The target is UPF0311 protein RS84_02041.

Target sequence: MIEPSLEYVFEIRAEIAPDLHIGRGPEEKLSFTPVTGGTVHGPRLSGTVLSGGGDWAVERFGTAQLEARYLIKAADGAVIDILNRGYFRATPEVWSRMEAGEDVPEDDPGLYFRTAPVFQTDAPQHRWLAESQFVGLARDEDGAVCIRVFLLT

Starting nanobody, numbered sequentially along the chain: QVQLQESGGGLVQPGGSLRLSCAASGFTFSEHNMYWVRQAPEKGLEWVSTIDGDGDETYYADSVKGRFTVSRDNAKNTLYLQMNSLKPEDAAQYYCAKMYDFSLYSKKVYRGQGTQVTVSS

Computed backbone of the complex, before any changes:
């Protein structure tokens, strides 16, 4: 029986603009967060985040279900598509702290920010991205969302 | 445009009381959560209290629970913070704050110029 194992591969720093509010139902909030640029650094991939994508979020019962879509341009010029689904939730107290502008550590027990990115690319040197499963450990930084990406080995 | 104006700060002895006020304009006050935050010299912003739009739910930082009471008067567009049993560690610039509407990743808040609370030892 195999056990799950994770290898850190790179971090995405996705620069964002303010949310666009799509709607507010009785039990949900809908929003879109534009991605305006950013960087990718790590042992297995370096590059930039291209402008033009974003993150669609549906918040229900204190949990935001995230669906981000954008492009990465690798340092060698290859273009990589990312679909990054995840969950962002917090306790009411931690939510209040973040909404009031306090920095909350990523390891706060009342905070959960995790993703499962899926990549597509035709570049042979990056094909490992398109044939593997990944998890992301995400955090909010001023003007950006940072995701440490791990390969499930 | 959103405007927030804090008042009611001053100098008080340990164990004393103060009541802060925040006059709000430029938005529908009753539809928004409001926050009190504070900043001591050489420290980051610290969340103090939250009150929801209709005033039914309140939350407090552990350091102020039982001593501070947040309230609002939606007819007057005014937020209040009653501070009792003040300690030297409560000395700070106090701000009322409003989050930018419907923001998921909000680190952007509107806040006023603040009001200084000083607790003499």
């Amino acid at each position: 029986m195999i056990e799950p194992s994770l290898e850190y591969v790179f971090e995405i720093r996705a620069e964002i603009a303010p949310d666009l509010h799509i709607g507010r139902g009785p039990e949900e909030k809908l929003s879109f967060t534009p991605v305006t640029g950013g960087t990718v650094h790590g042992p297995r991939l370096s590059g930039t985040v291209l402008s033009g994508g974003g993150d669609w979020a549906v918040e229900r019962f204190g949990t935001a279900q995230l669906e981000a879509r954008y492009l990465i341009k690798a340092a060698d010029g290859a273009v990589i598509d990312i679909l990054n689904r995840g969950y962002f939730r917090a306790t009411p107290e931690v939510w209040s702290r973040m909404e009031a502008g306090e920095d909350v550590p990523e390891d706060d027990p009342g905070l959960y920010f995790r993703t499962a990115p899926v990549f597509q690319t035709d570049a042979p040197q990056h094909r490992w991205l398109a044939e593997s499963q990944f998890v992301g450990l995400a955090r909010d930084e001023d003007g950006a969302v940072c995701i440490r990406v791990f390969l499930l080995t | 445009q959103v405007q927030l104006q804090e008042s009611g700060g001053g100098l008080v002895q340990p164990g004393g009381s103060l009541r802060l006020s925040c006059a709000a304009s430029g938005f529908t006050f009753s539809e928004h959560n409001m926050y009190w935050v504070r900043q001591a010299p050489e420290k980051g912003l610290e969340w103090v209290s939250t009150i929801d739009g209709d005033g039914d739910e309140t939350y407090y930082a552990d350091s102020v629970k039982g001593r501070f009471t947040v309230s609002r008067d939606n007819a007057k567009n005014t937020l209040y913070l009653q501070m009792n049993s003040l300690k030297p560690e409560d000395a700070a610039q106090y701000y009322c704050a409003k989050m930018y509407d419907f923001s998921l990743y909000s680190k952007k808040v509107y806040r006023g110029q603040g009001t200084q609370v000083t607790v003499s030892s």

All structures and binding effects described here are computed, not measured.

## Variant 1: Y105F

The binder's Y105F substitution, in CDR3, is predicted to destabilize the complex. In the parent sequence, Y105 nestles among target I16, T33, F88, F113 and V145 and hydrogen bonds to target D55. Phenylalanine keeps the ring but lacks the hydroxyl, so the missing bond is a likely cause, although the variant cannot be placed reliably on the target.

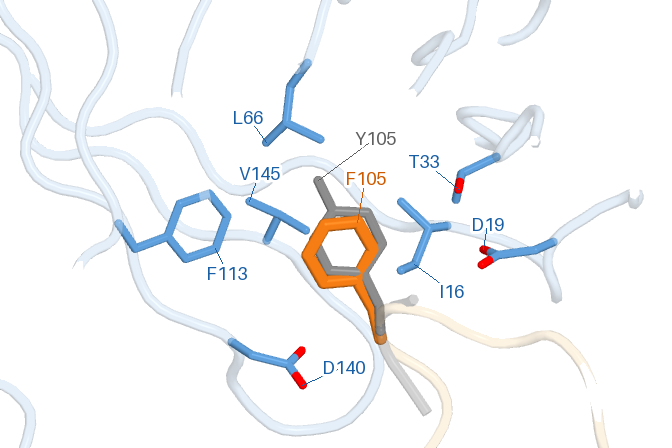
Y105F near target I16, T33 and F113, with the old side chain gray, the new one orange and target residues blue. The close-ups each come from a single predicted structure, whose polar contacts are dashed; some don't hold up in repeat predictions, and the text doesn't count them.

## Variant 2: F102S

With F102S in CDR3, predicted affinity falls. The binder's F102 rests against target H21 and also makes a backbone hydrogen bond to it. The variant's binding geometry is uncertain, but a small serine may give up that packing without offering anything in return.

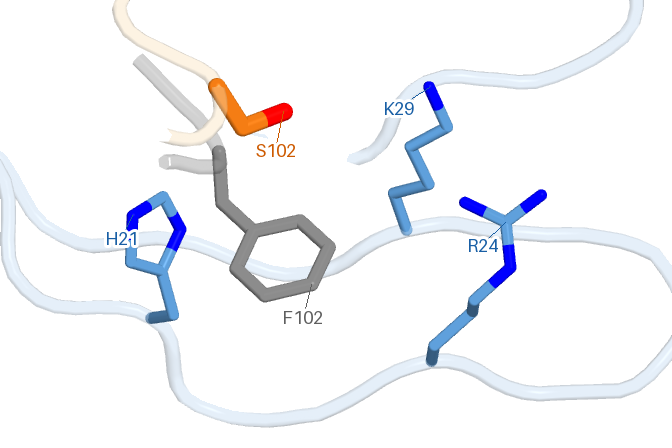
F102S beside target H21, R24 and K29.

## Variant 3: Y59N

Y59N, in CDR2, ranks about the same, and the parent sequence is kept. The tyrosine lies against target P92, whereas asparagine finds no lasting partner. Elsewhere, binder K107 picks up a contact with target M98. Either the P92 contact contributes little, or the new one makes up for it.

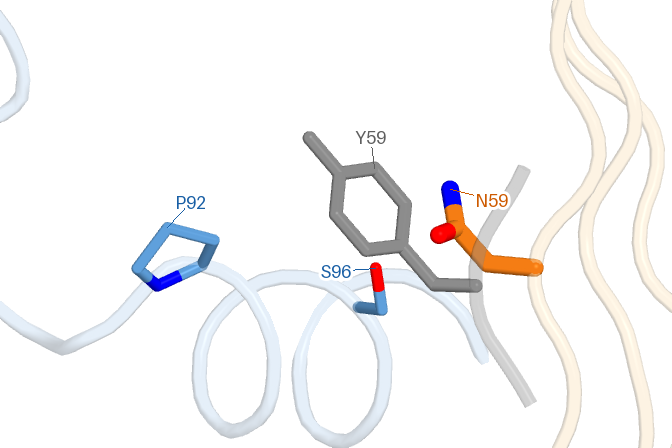
Y59N with target P92 and S96.

## Variant 4: L104I

The CDR3 substitution L104I makes the modelled interaction much weaker. Leucine fits against target A64, F88 and W95, with a backbone hydrogen bond to target D19. Isoleucine is just as large and similarly hydrophobic, but it branches closer to the backbone, which may spoil the fit. No dependable structure of the variant is available to check this.

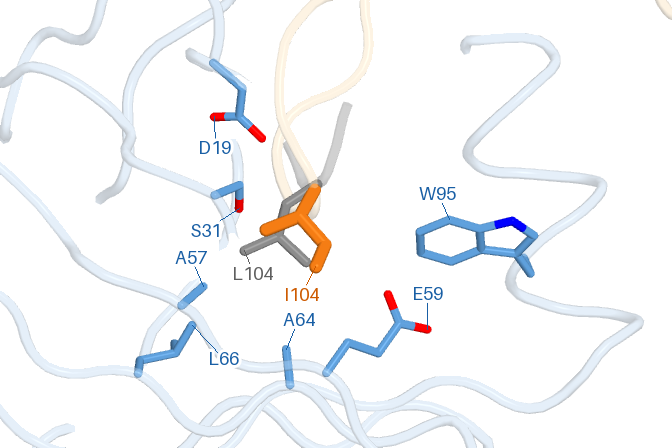
L104I among target D19, A64, L66 and W95.

## Variant 5: T50Y and D101Q

Pairing T50Y in CDR2 with D101Q in CDR3 is expected to reduce affinity. In the parent sequence, T50 hydrogen bonds to target S96, while D101 only grazes target H21. A bulky tyrosine could disrupt that bond, and glutamine removes a negative charge. The variant's placement is unresolved, and neither substitution can be singled out.

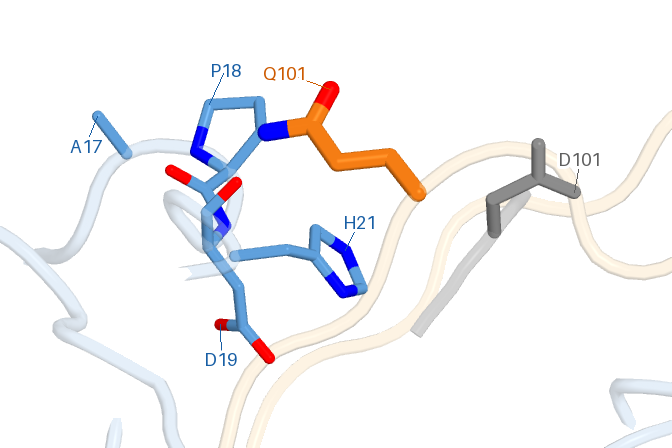
D101Q near target D19 and H21, with the variant laid onto the parent's pose.

## Variant 6: F102E

With F102E in CDR3, predicted affinity rises sharply. Glutamate trades phenylalanine's contacts with target H21 for a salt bridge to target R24. Binder S106 also gains hydrogen bonds to target D140 and binder V37 meets target A100, though binder L104 loses its backbone bond to target D19.

Since serine ranks worse here, the benefit probably comes from adding a negative charge near a basic patch, more than from removing the ring. This variant becomes the parent sequence.

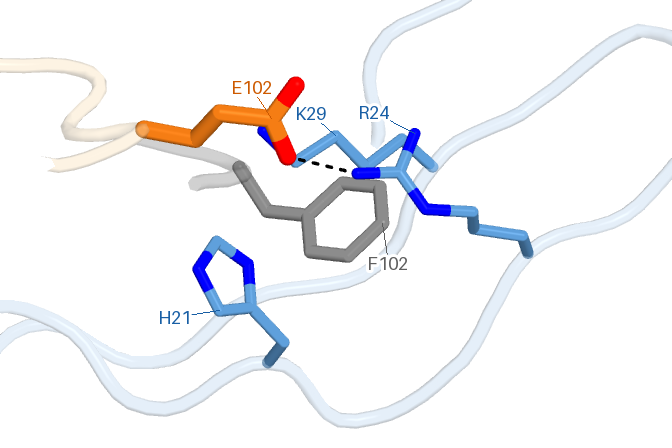
F102E with target H21, R24 and K29.

## Variant 7: K107R

K107R, in CDR3, ranks worse than the new parent sequence. Lysine lies along target W95 and E99, while arginine instead forms salt bridges with target D103 and D140. Those look attractive, but binder S106 loses its hydrogen bonds to that same D140, and binder V37 parts from target A100. The losses may outweigh the new charge pairs.

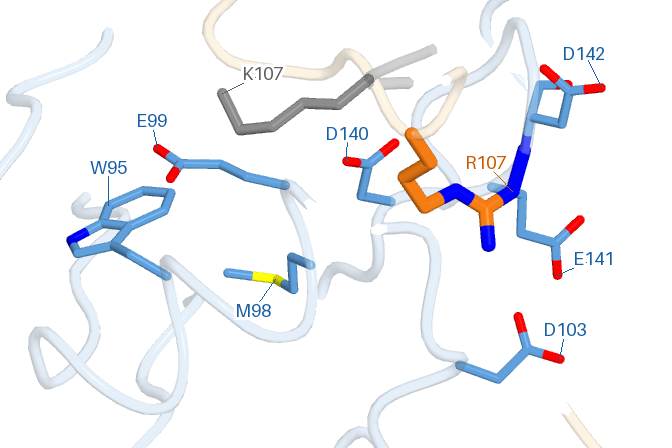
K107R amid target W95, E99, D103 and D140.

## Variant 8: E102S and Y105Q

Together, the CDR3 substitutions E102S and Y105Q are predicted to destabilize the complex severely. Serine cannot keep the salt bridge to target R24, and glutamine lacks the ring that fills the pocket around target I16, L66, F88 and F113. Both could matter, but they are not separated here, and no trustworthy bound structure emerges.

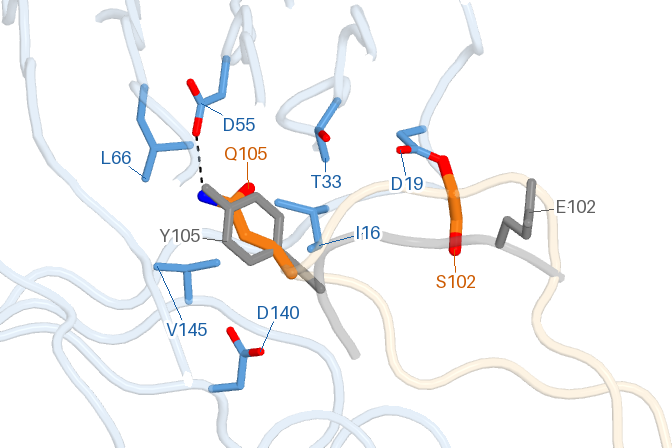
The Y105Q and E102S variant, with target I16, T33, D55 and L66.

## Variant 9: M99G

The modelled interaction gets weaker with M99G in CDR3. The binder's methionine leans on target E99, and glycine, having no side chain, keeps no steady contact. Lost packing is a plausible cause, perhaps along with extra flexibility at the base of the loop.

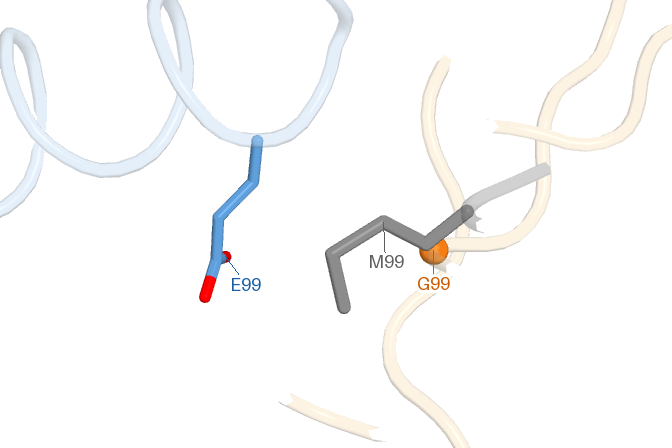
M99G opposite target E99.

## Variant 10: K107N

K107N in CDR3 is expected to reduce affinity greatly. The parent's long, positive lysine reaches target W95 and E99 in an acidic neighborhood. Asparagine is shorter and neutral, so it may lack both the reach and the charge, though the model is too uncertain to show its contacts.

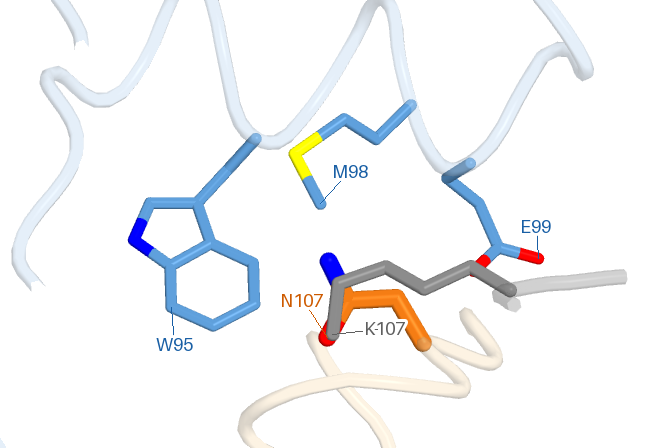
K107N near target W95, M98 and E99.

## Variant 11: S106R

The variant carrying S106R in CDR3 ranks far worse. Serine hydrogen bonds to target D140 and to the backbone of target E141 and G143. Arginine keeps only the backbone bond to D140 and settles against target I16 and G143. Binder S103 also loses its bond to target D19, while binder L104 regains one. A small hydroxyl seems to suit this target loop much better than a long, charged side chain.

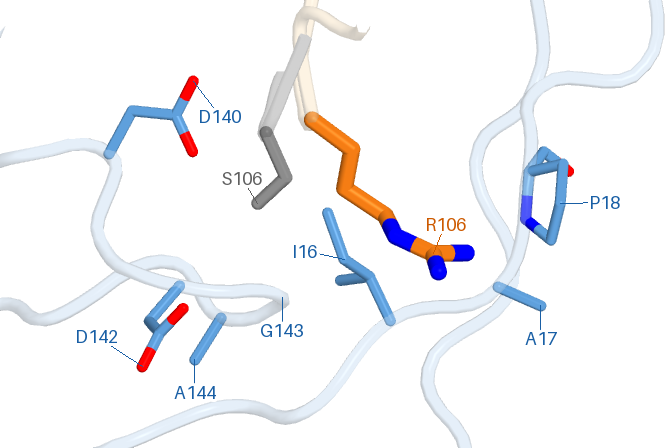
S106R with target I16, D140, D142 and G143.

## Variant 12: M99K and K107R

Combining M99K and K107R in CDR3 is predicted to stabilize the complex. Like methionine, K99 lies against target E99, but it brings a complementary charge. R107 leaves the old lysine's partners, target W95 and E99, to touch target M98 and form a salt bridge with target D140. Binder S103 and L104 gain hydrogen bonds to target D19, while the losses include binder E102's salt bridge to target R24.

K107R alone ranks worse on the same parent, so M99K makes the difference in this pairing, though whether it helps without R107 is untested. Both substitutions enter the parent sequence.

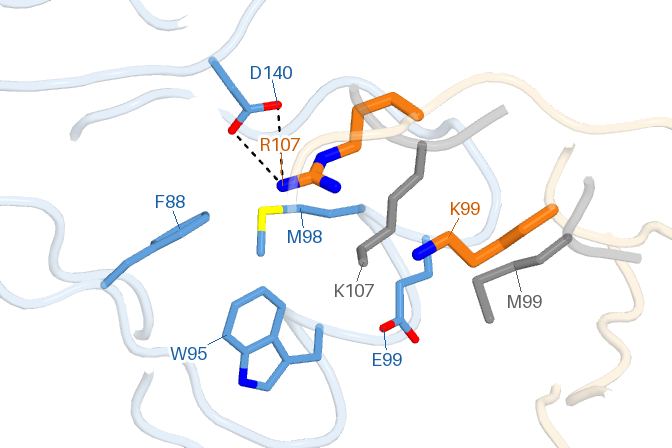
K107R and M99K with target W95, M98, E99 and D140.

## Variant 13: S103G and L104Y

Predicted affinity falls when CDR3 takes S103G and L104Y. Serine touches target P18 and hydrogen bonds to target D19, whereas glycine holds only a backbone bond to D19. Tyrosine keeps leucine's hydrophobic partners and adds a hydrogen bond to target E59, but loses its own backbone bond to D19. A looser grip on that target loop may explain the result, with either substitution potentially responsible.

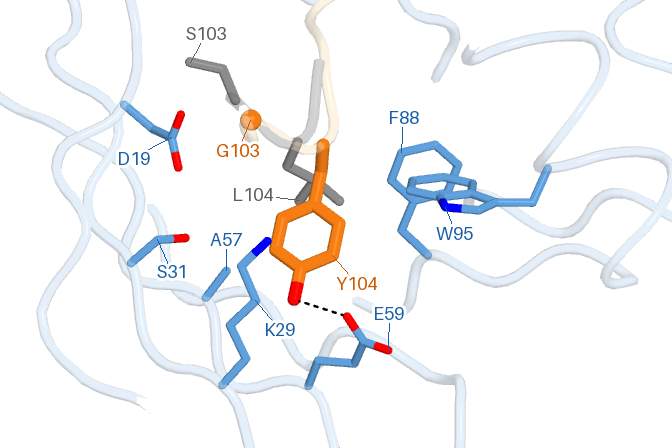
L104Y and S103G among target D19, E59, F88 and W95.

## Variant 14: R107Y

R107Y in CDR3 weakens the modelled interaction. Tyrosine spreads across target M98, E99 and D140, but cannot form arginine's salt bridge with D140. Binder S103 also loses some of its hold on target D19, although binder E102 gains a salt bridge to target K29. As with asparagine, a neutral residue appears less suited to these acidic surroundings.

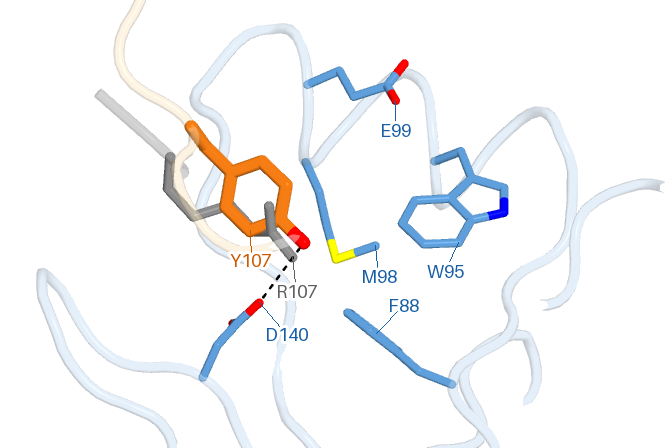
R107Y beside target M98, E99 and D140.

## Variant 15: T50N and S103K

T50N in CDR2 and S103K in CDR3 together rank far worse. Asparagine preserves threonine's hydrogen bond to target S96. Lysine touches target A17 and P18 but gives up serine's bonds to target D19, and binder L104 loses its bond there too. The contacts point toward S103K, but neither substitution is tested alone.

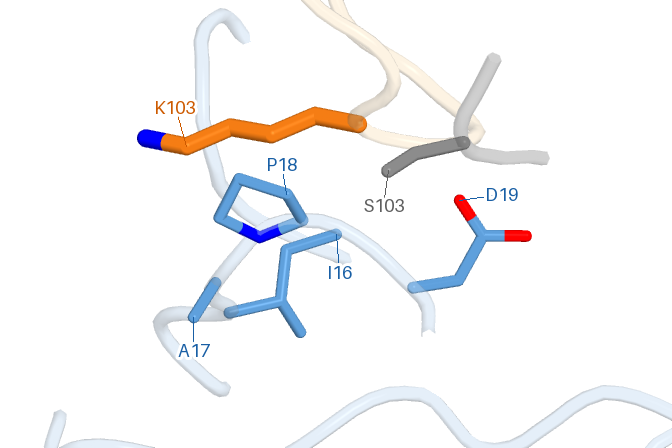
S103K alongside target A17, P18 and D19.

## Variant 16: V109P

V109P, late in CDR3, is expected to enhance affinity. Valine touches target A100, and proline extends that contact to target G101. Binder Y35 and V37 gain packing against target S96 and A100, respectively, and binder S106 recovers its backbone bond to target D140. In exchange, binder R107 loses its contacts with target M98 and D140, and binder S103 loses a bond to target D19. Proline's rigid ring may help seat the loop at the end of the target helix. The substitution is carried forward.

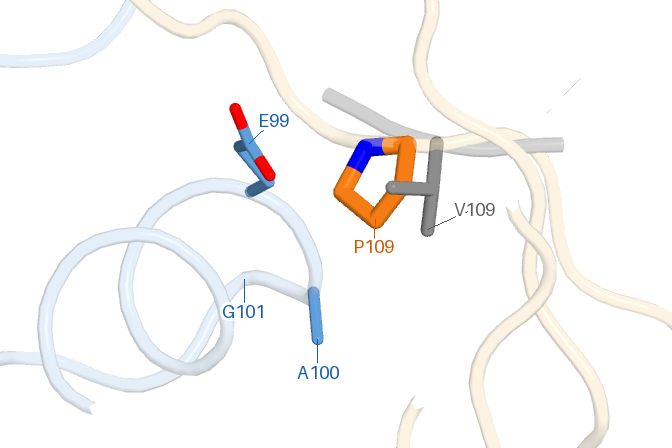
V109P with target E99, A100 and G101.

## What this target wants from a binder

The best design is variant 16, which carries M99K, F102E, K107R and V109P. It ranks far better than the start, and its interface is predicted with confidence.

Final sequence: QVQLQESGGGLVQPGGSLRLSCAASGFTFSEHNMYWVRQAPEKGLEWVSTIDGDGDETYYADSVKGRFTVSRDNAKNTLYLQMNSLKPEDAAQYYCAKKYDESLYSRKPYRGQGTQVTVSS

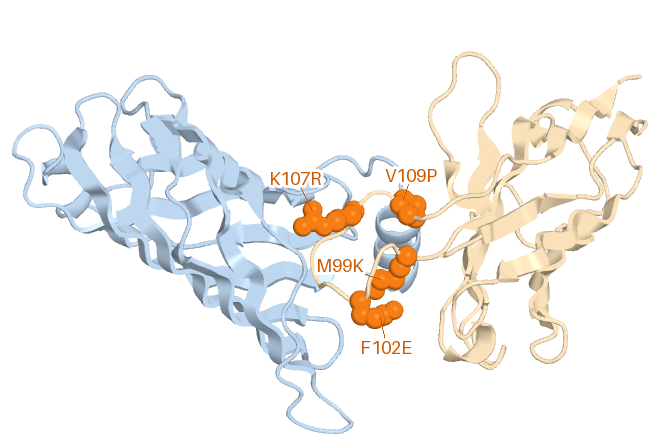
The final complex, with the target pale blue, the binder pale orange and side chains that differ from the start as orange spheres.

The predictions favor a CDR3 with closely fitted hydrophobic anchors. Tyrosine at binder position 105 fills the pocket around target F88 and F113 while bonding to target D55, and leucine at 104 fits against target A64 and F88. Small serines on either side, at 103 and 106, hydrogen bond to the target loops bearing D19 and D140.

Around this core, the models prefer complementary charge. Glutamate suits binder position 102, near target R24 and K29, and lysine at 99 pairs with target E99. Position 107 favors a long, positive side chain, with arginine coming out ahead only alongside K99. Individual salt bridges come and go, so the overall charge match may matter more than any one pair.

The target helix from P92 to A100 is covered by binder Y35, V37, W47, T50 and Y59, with proline favored at 109. Of these, Y59 accepts asparagine with little predicted change. The predictions argue against removing the hydroxyl at 105, branching near the backbone at 104, putting arginine at 106, shrinking 99 to glycine or making 107 neutral.